The target is ribosomal silencing factor RsfS from an unclassified member of the Bacteroidota.

Target sequence: MAERKAADITVLDLRSADGGVADFFVLATGASDRQIRAVARAVEKHVEETLGEAPWRTEGKEHLQWVVLDYVNVVAHVFSRKKREYYDLERLWGDADIEEVPDEAGAAAVELLQSEGRAAQ

Starting nanobody, numbered sequentially rather than by an antibody scheme: QVQLVESGGGLVQAGGSLRLSCAASGSISRFYELGWYRQAPGKQRELVAVITPNGKKEYADSVEGRSTISSDNAKNTVYLQLSSLKPEDTAVYYCNAGSPRGVPGSGGYNYWGQGTQVTVSS

All structures and outcomes here are computed, not measured, and each effect is judged at the predicted interface.

## Round 1: positions 30, 101 and 108

Is the R30K, R101Y, G108K version a better binder than the starting design, our first template? No, it is predicted to be poorer, and cannot be placed reliably on the target. In the template, CDR1's Arg30 and CDR3's Arg101 form salt bridges with the target's Asp95 and Asp70 respectively, while Gly108 only grazes the surface. Losing both arginines may be costly, but the swaps cannot be judged separately.

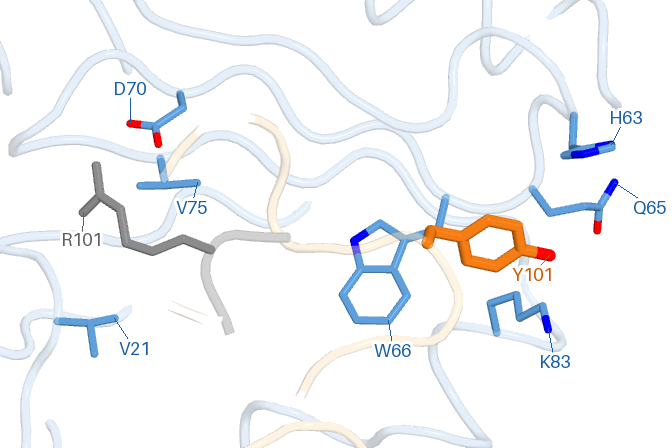
R101Y overlaid on the template's pose near target Val21, Trp66 and Asp70, with the old side chain gray, the new one orange and target residues blue. These views use one predicted model apiece and draw its polar contacts as dashes; the text follows the consensus of the predictions, so the two can differ.

## Round 2: position 52

Does T52W do anything to binding? Yes, it is predicted to weaken it. Thr52, in CDR2, rests against the target's helical Tyr86. With tryptophan no dependable pose emerges, perhaps because the large ring lacks room.

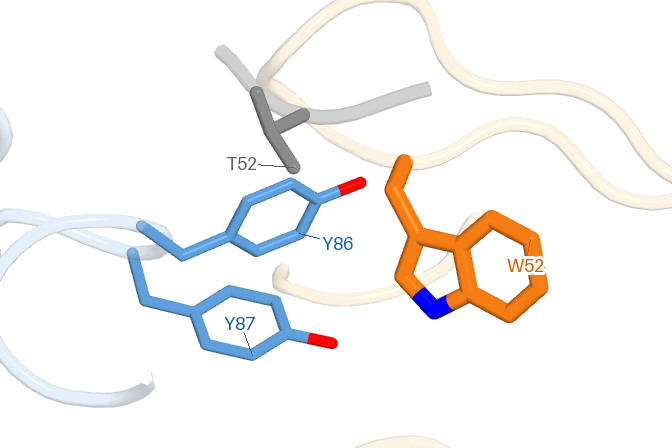
T52W beside target Tyr86 and Tyr87.

## Round 3: positions 30, 54 and 102

Would you expect R30Y, N54D and G102V to destabilise the complex? Yes, the modelled complex is likely destabilised, and its geometry is uncertain. The template's Asn54 touches target Arg91, and its Gly102 skims target Glu59, Trp66 and Val68. Tyrosine cannot reproduce Arg30's salt bridge, though any of the swaps could contribute.

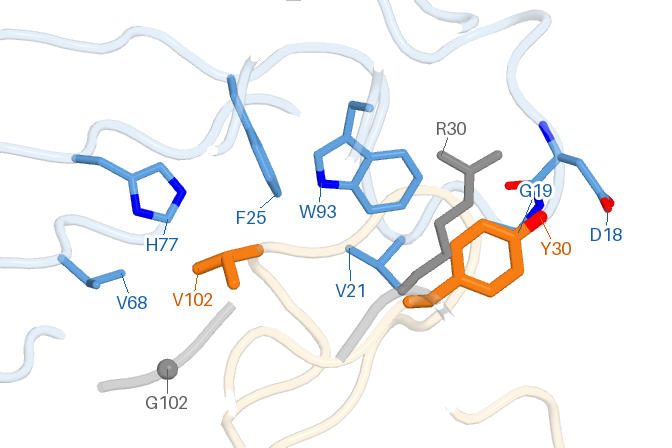
G102V and R30Y overlaid on the template's pose, near target Asp18, Val68 and Trp93.

## Round 4: position 30

Does R30G improve binding? No, the prediction is a regression, with no trustworthy pose. Besides pairing with target Asp95, the binder's Arg30 hydrogen-bonds to the backbones of Asp18 and Leu92 and lies against Trp93. Glycine has no side chain for these jobs, so this lone swap suggests that Arg30 is an anchor.

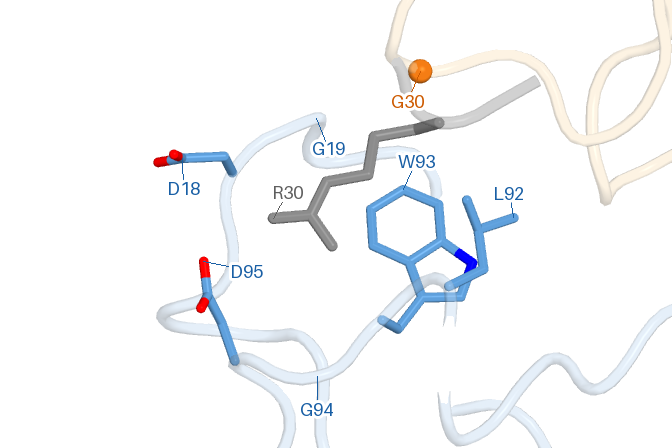
R30G near target Asp18, Leu92, Trp93 and Asp95.

## Round 5: positions 29, 56 and 104

How does S29G with K56L and P104I compare with the template? It probably underperforms in predicted binding, and its placement is unresolved. The binder's Ser29 merely brushes target Leu92, but Lys56 hydrogen-bonds to the target's Tyr86 backbone and Pro104 nestles against its Trp66 and Tyr87. Leucine's side chain cannot form that bond, and replacing proline may loosen CDR3.

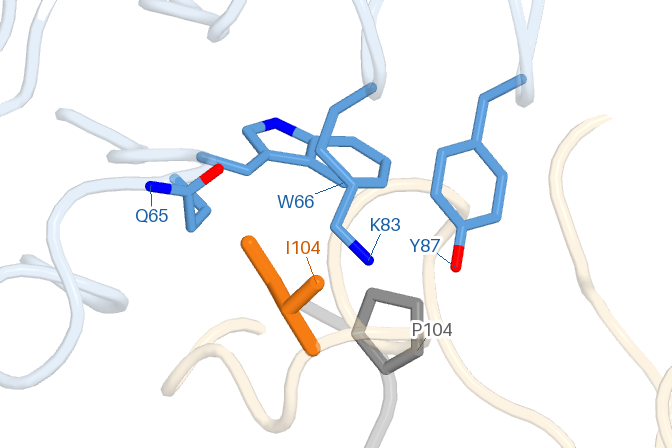
P104I overlaid on the template's pose beside target Trp66 and Tyr87.

## Round 6: position 102

Is binding preserved, improved or reduced following G102S? Predicted binding is greatly improved. Where glycine hardly met the target, this CDR3 serine hydrogen-bonds to Arg57 and Glu59 on a target strand. A small hydroxyl that can both donate and accept seems well suited to these opposite charges. The binder's Glu33 loses its hydrogen bond to target Tyr87, apparently an affordable price. This variant becomes the template.

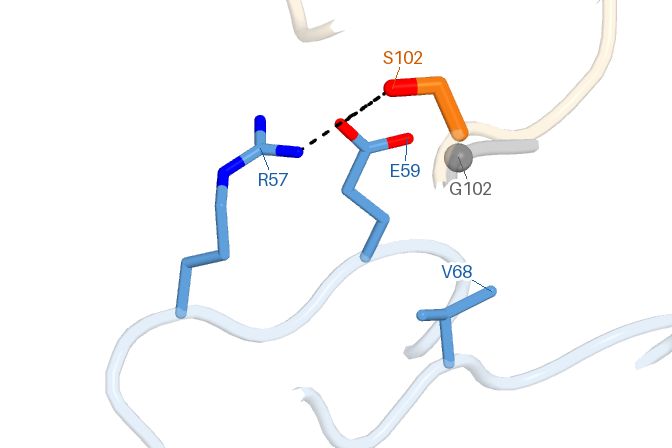
G102S with target Arg57, Glu59 and Val68.

## Round 7: positions 30, 32 and 104

Is the R30N, Y32Q, P104M version a better binder? No, it is predicted to be far poorer and finds no convincing pose. It gives up the Arg30 salt bridge along with Tyr32 and Pro104, whose rings both lean on target Trp66 and Tyr87. Flexible replacements may fit that aromatic patch less well.

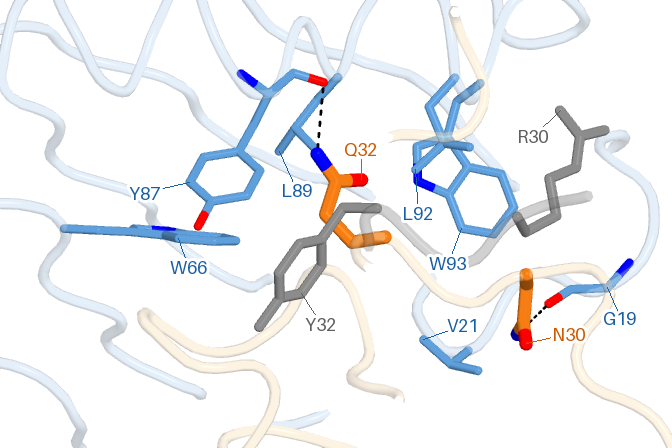
R30N and Y32Q near target Trp66, Tyr87, Leu92 and Trp93.

## Round 8: position 108

Does G108E affect binding at all? Yes, it weakens it in the prediction. Unlike the glancing glycine, this CDR3 glutamate forms a salt bridge with target Arg57 and bonds through its backbone to Glu59. However, it brings negative charge close to Glu59, and the binder's Ser102 loses its bond to Arg57. Those costs may outweigh the gains, which include restored contacts at binder positions 33, 54 and 56.

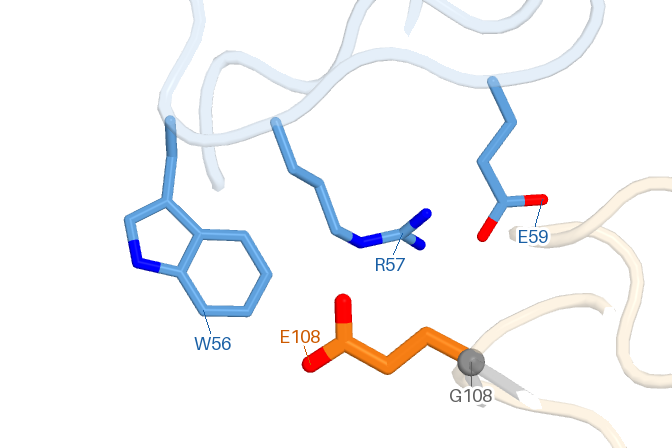
G108E with target Trp56, Arg57 and Glu59.

## Round 9: positions 30, 99 and 102

Would you expect R30G, S99N and S102G to destabilise the complex? Yes, severe destabilisation is predicted, leaving the pose in doubt. The binder's Ser99 has no steady target contact to lose, but the glycines remove the side chains of Arg30 and Ser102. Both proved valuable in single swaps, so their loss is a plausible cause.

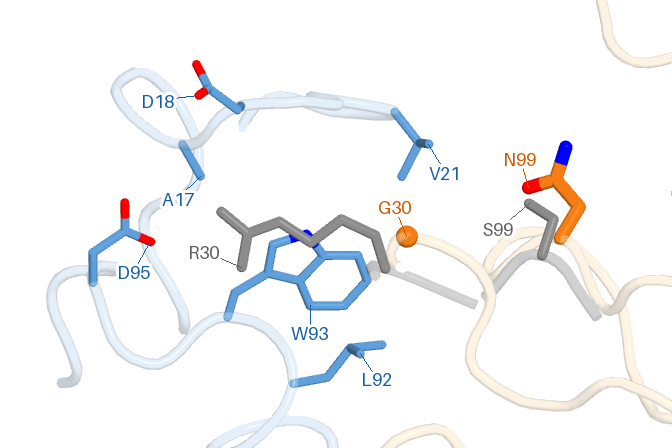
R30G and S99N near target Asp18, Val21 and Asp95.

## Round 10: positions 30, 52 and 108

Does R30K with T52S and G108D represent an improvement? No, a large regression is predicted, without a reliable pose. Lysine keeps Arg30's charge but lacks its branched hydrogen-bonding tip. Serine trims the side chain touching target Tyr86, and aspartate may put like charge near target Glu59. Their shares of the loss are unknown.

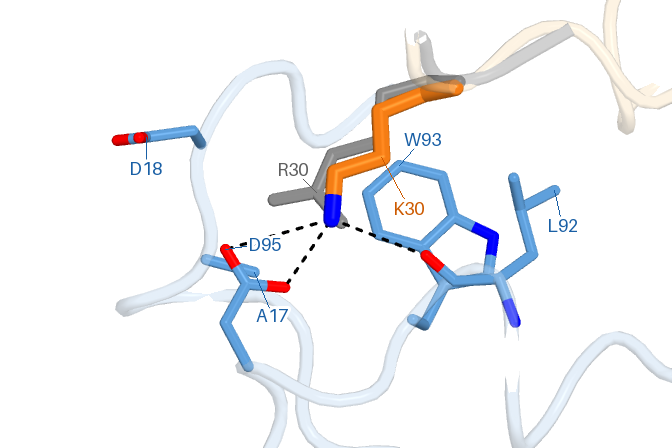
R30K near target Asp18, Leu92, Trp93 and Asp95.

## Round 11: positions 103, 106 and 109

How do the CDR3 swaps V103R, S106K and Y109T compare with the template? Together they probably underperform it in predicted binding. Arg103 keeps valine's contacts with target Glu59 and Trp66 and adds a salt bridge to Glu62. Lys106, though, loses serine's hydrogen bond to target Glu59, and Thr109 trades tyrosine's packing against target Arg57 for a hydrogen bond. The binder's Pro100 also leaves target Phe25. The new polar links seem insufficient compensation.

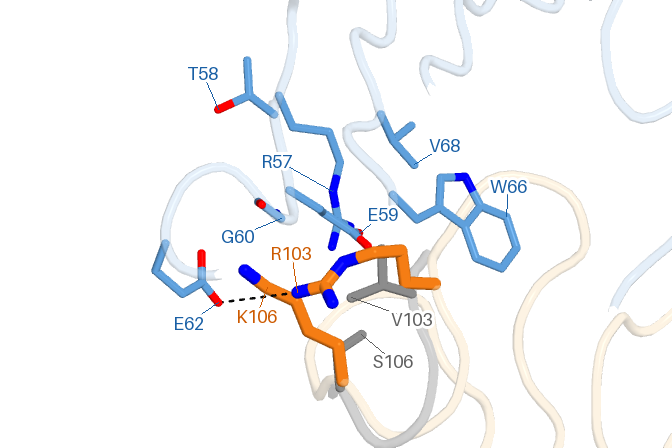
V103R and S106K near target Glu59, Glu62 and Trp66.

## Round 12: positions 56, 100 and 104

Is binding preserved, improved or reduced following K56Y, P100I and P104G? It is reduced in the model. Tyr56 touches target Tyr86 as lysine did, and Ile100 reaches beyond target Phe25 to Trp66, His77 and Leu89. But Gly104 abandons proline's aromatic partners, and the binder's Ser102 and Val103 lose their hydrogen bonds to the target strand. Removing two prolines may let CDR3 shift.

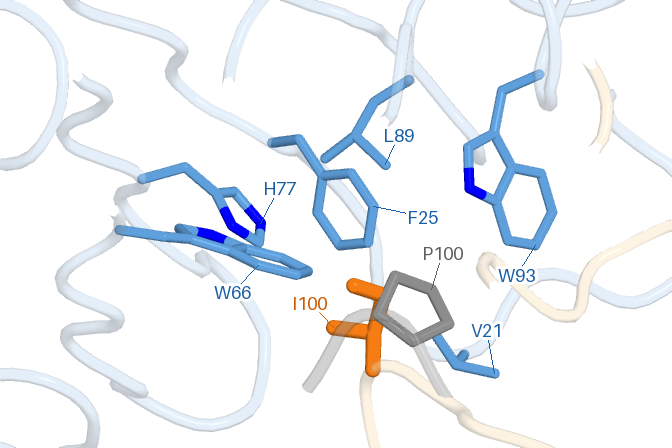
P100I among target Phe25, Trp66, His77 and Leu89.

## Round 13: position 56

Is the K56R version a better binder? No, the two are predicted to be on par. This CDR2 arginine lies along target Tyr86 like the template's lysine and adds a hydrogen bond to its backbone. Either long, basic side chain seems adequate, and the template keeps lysine.

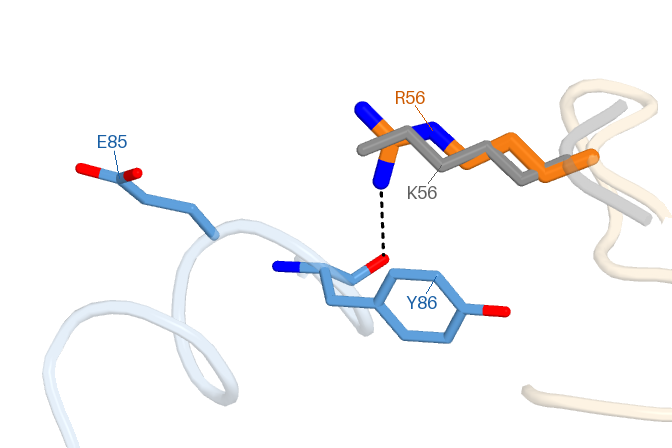
K56R beside target Glu85 and Tyr86.

## Round 14: position 32

Does Y32F do anything to binding? Yes, it is predicted to weaken it sharply. The CDR1 phenylalanine keeps tyrosine's contacts with target Trp66 and Tyr87 and adds His77, Leu89 and Leu92. Yet the binder's Arg30 loses its bond to target Asp18, and Ser102 its bond to target Arg57. Without the hydroxyl, the ring may settle differently and pull those polar links out of line.

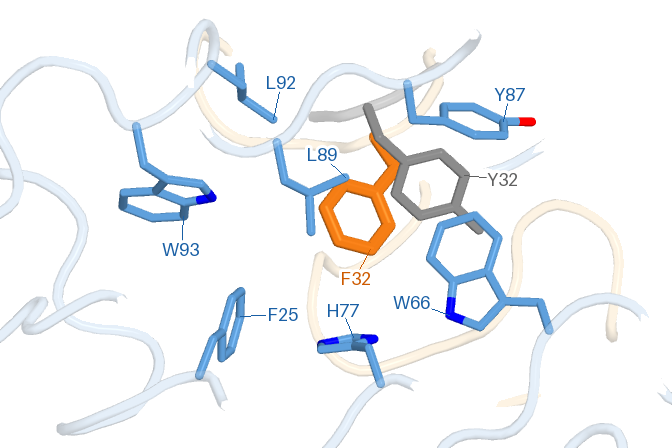
Y32F among target Trp66, His77, Tyr87, Leu89 and Leu92.

## Round 15: position 106

Would you expect S106T to destabilise the complex? Yes, the modelled complex is likely much less stable. Ser106 in CDR3 hydrogen-bonds to target Glu59, which threonine scarcely reaches. The extra methyl group may misdirect the hydroxyl, although the contacts hardly explain so large a drop.

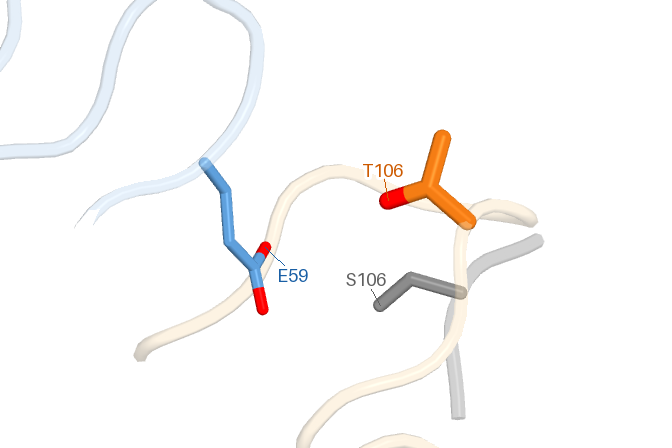
S106T beside target Glu59.

## Round 16: positions 54, 99 and 108

Does N54Y with S99H and G108E improve binding? Yes, a large improvement is predicted. In CDR2, where the template's Asn54 just grazes target Tyr86, tyrosine lies against Asp88 and Arg91 and hydrogen-bonds to the Leu92 backbone. In CDR3, His99 meets target Val21, which serine did not, and Pro100 joins it there. Glu108 again pairs with target Arg57 near Glu59, but now Ser102 keeps both its bonds, while Ser106 loses its own. All three swaps enter the template, with none individually credited by this round.

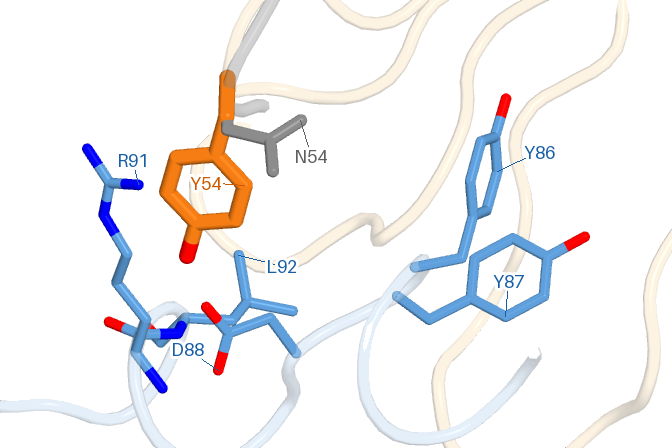
N54Y near target Asp88, Arg91 and Leu92.

## Round 17: position 54

How does the reversal Y54N compare with the template? It probably matches it in predicted binding. Asparagine still touches target Arg91 but gives up Asp88 and the bond to Leu92, so tyrosine's extra contacts appear dispensable. Since G108E alone was unfavorable, the previous gain probably comes from His99, by itself or in partnership with Glu108. The template keeps Tyr54.

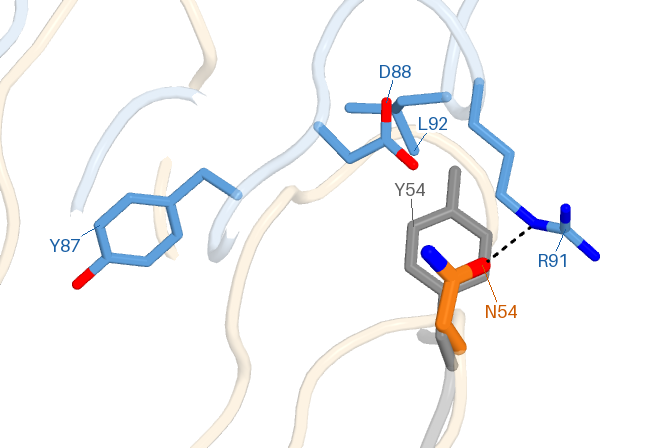
Y54N near target Asp88, Arg91 and Leu92.

## What does this target want from a binder?

The best design carries N54Y, S99H, G102S and G108E. It has a confidently modelled interface and is predicted to bind far better than the start.

Final sequence: QVQLVESGGGLVQAGGSLRLSCAASGSISRFYELGWYRQAPGKQRELVAVITPYGKKEYADSVEGRSTISSDNAKNTVYLQLSSLKPEDTAVYYCNAGHPRSVPGSGEYNYWGQGTQVTVSS

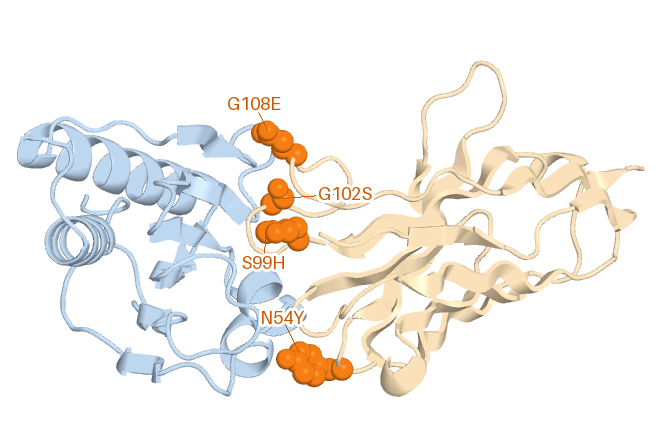
The whole final complex, with the target pale blue, the binder pale orange and side chains that differ from the start as orange spheres.

The predictions favor arginine at binder position 30, reaching target Asp95 and the nearby backbone, and serine at 102, bridging target Arg57 and Glu59. They favor Tyr32 against the target's Trp66 and Tyr87, and histidine at 99 beside target Val21, tested only alongside Glu108. The binder's Arg101, paired with target Asp70, and its prolines at 100 and 104 look worth keeping, though they were changed only in combinations. CDR2 allows some latitude: lysine or arginine at 56, and asparagine or tyrosine at 54.

The predictions argue against replacing Arg30, and against tryptophan at 52, phenylalanine at 32, threonine at 106 or glutamate at 108 on its own. Above all, they disfavor extra contacts that come at the expense of Ser102's hydrogen bonds to the target strand.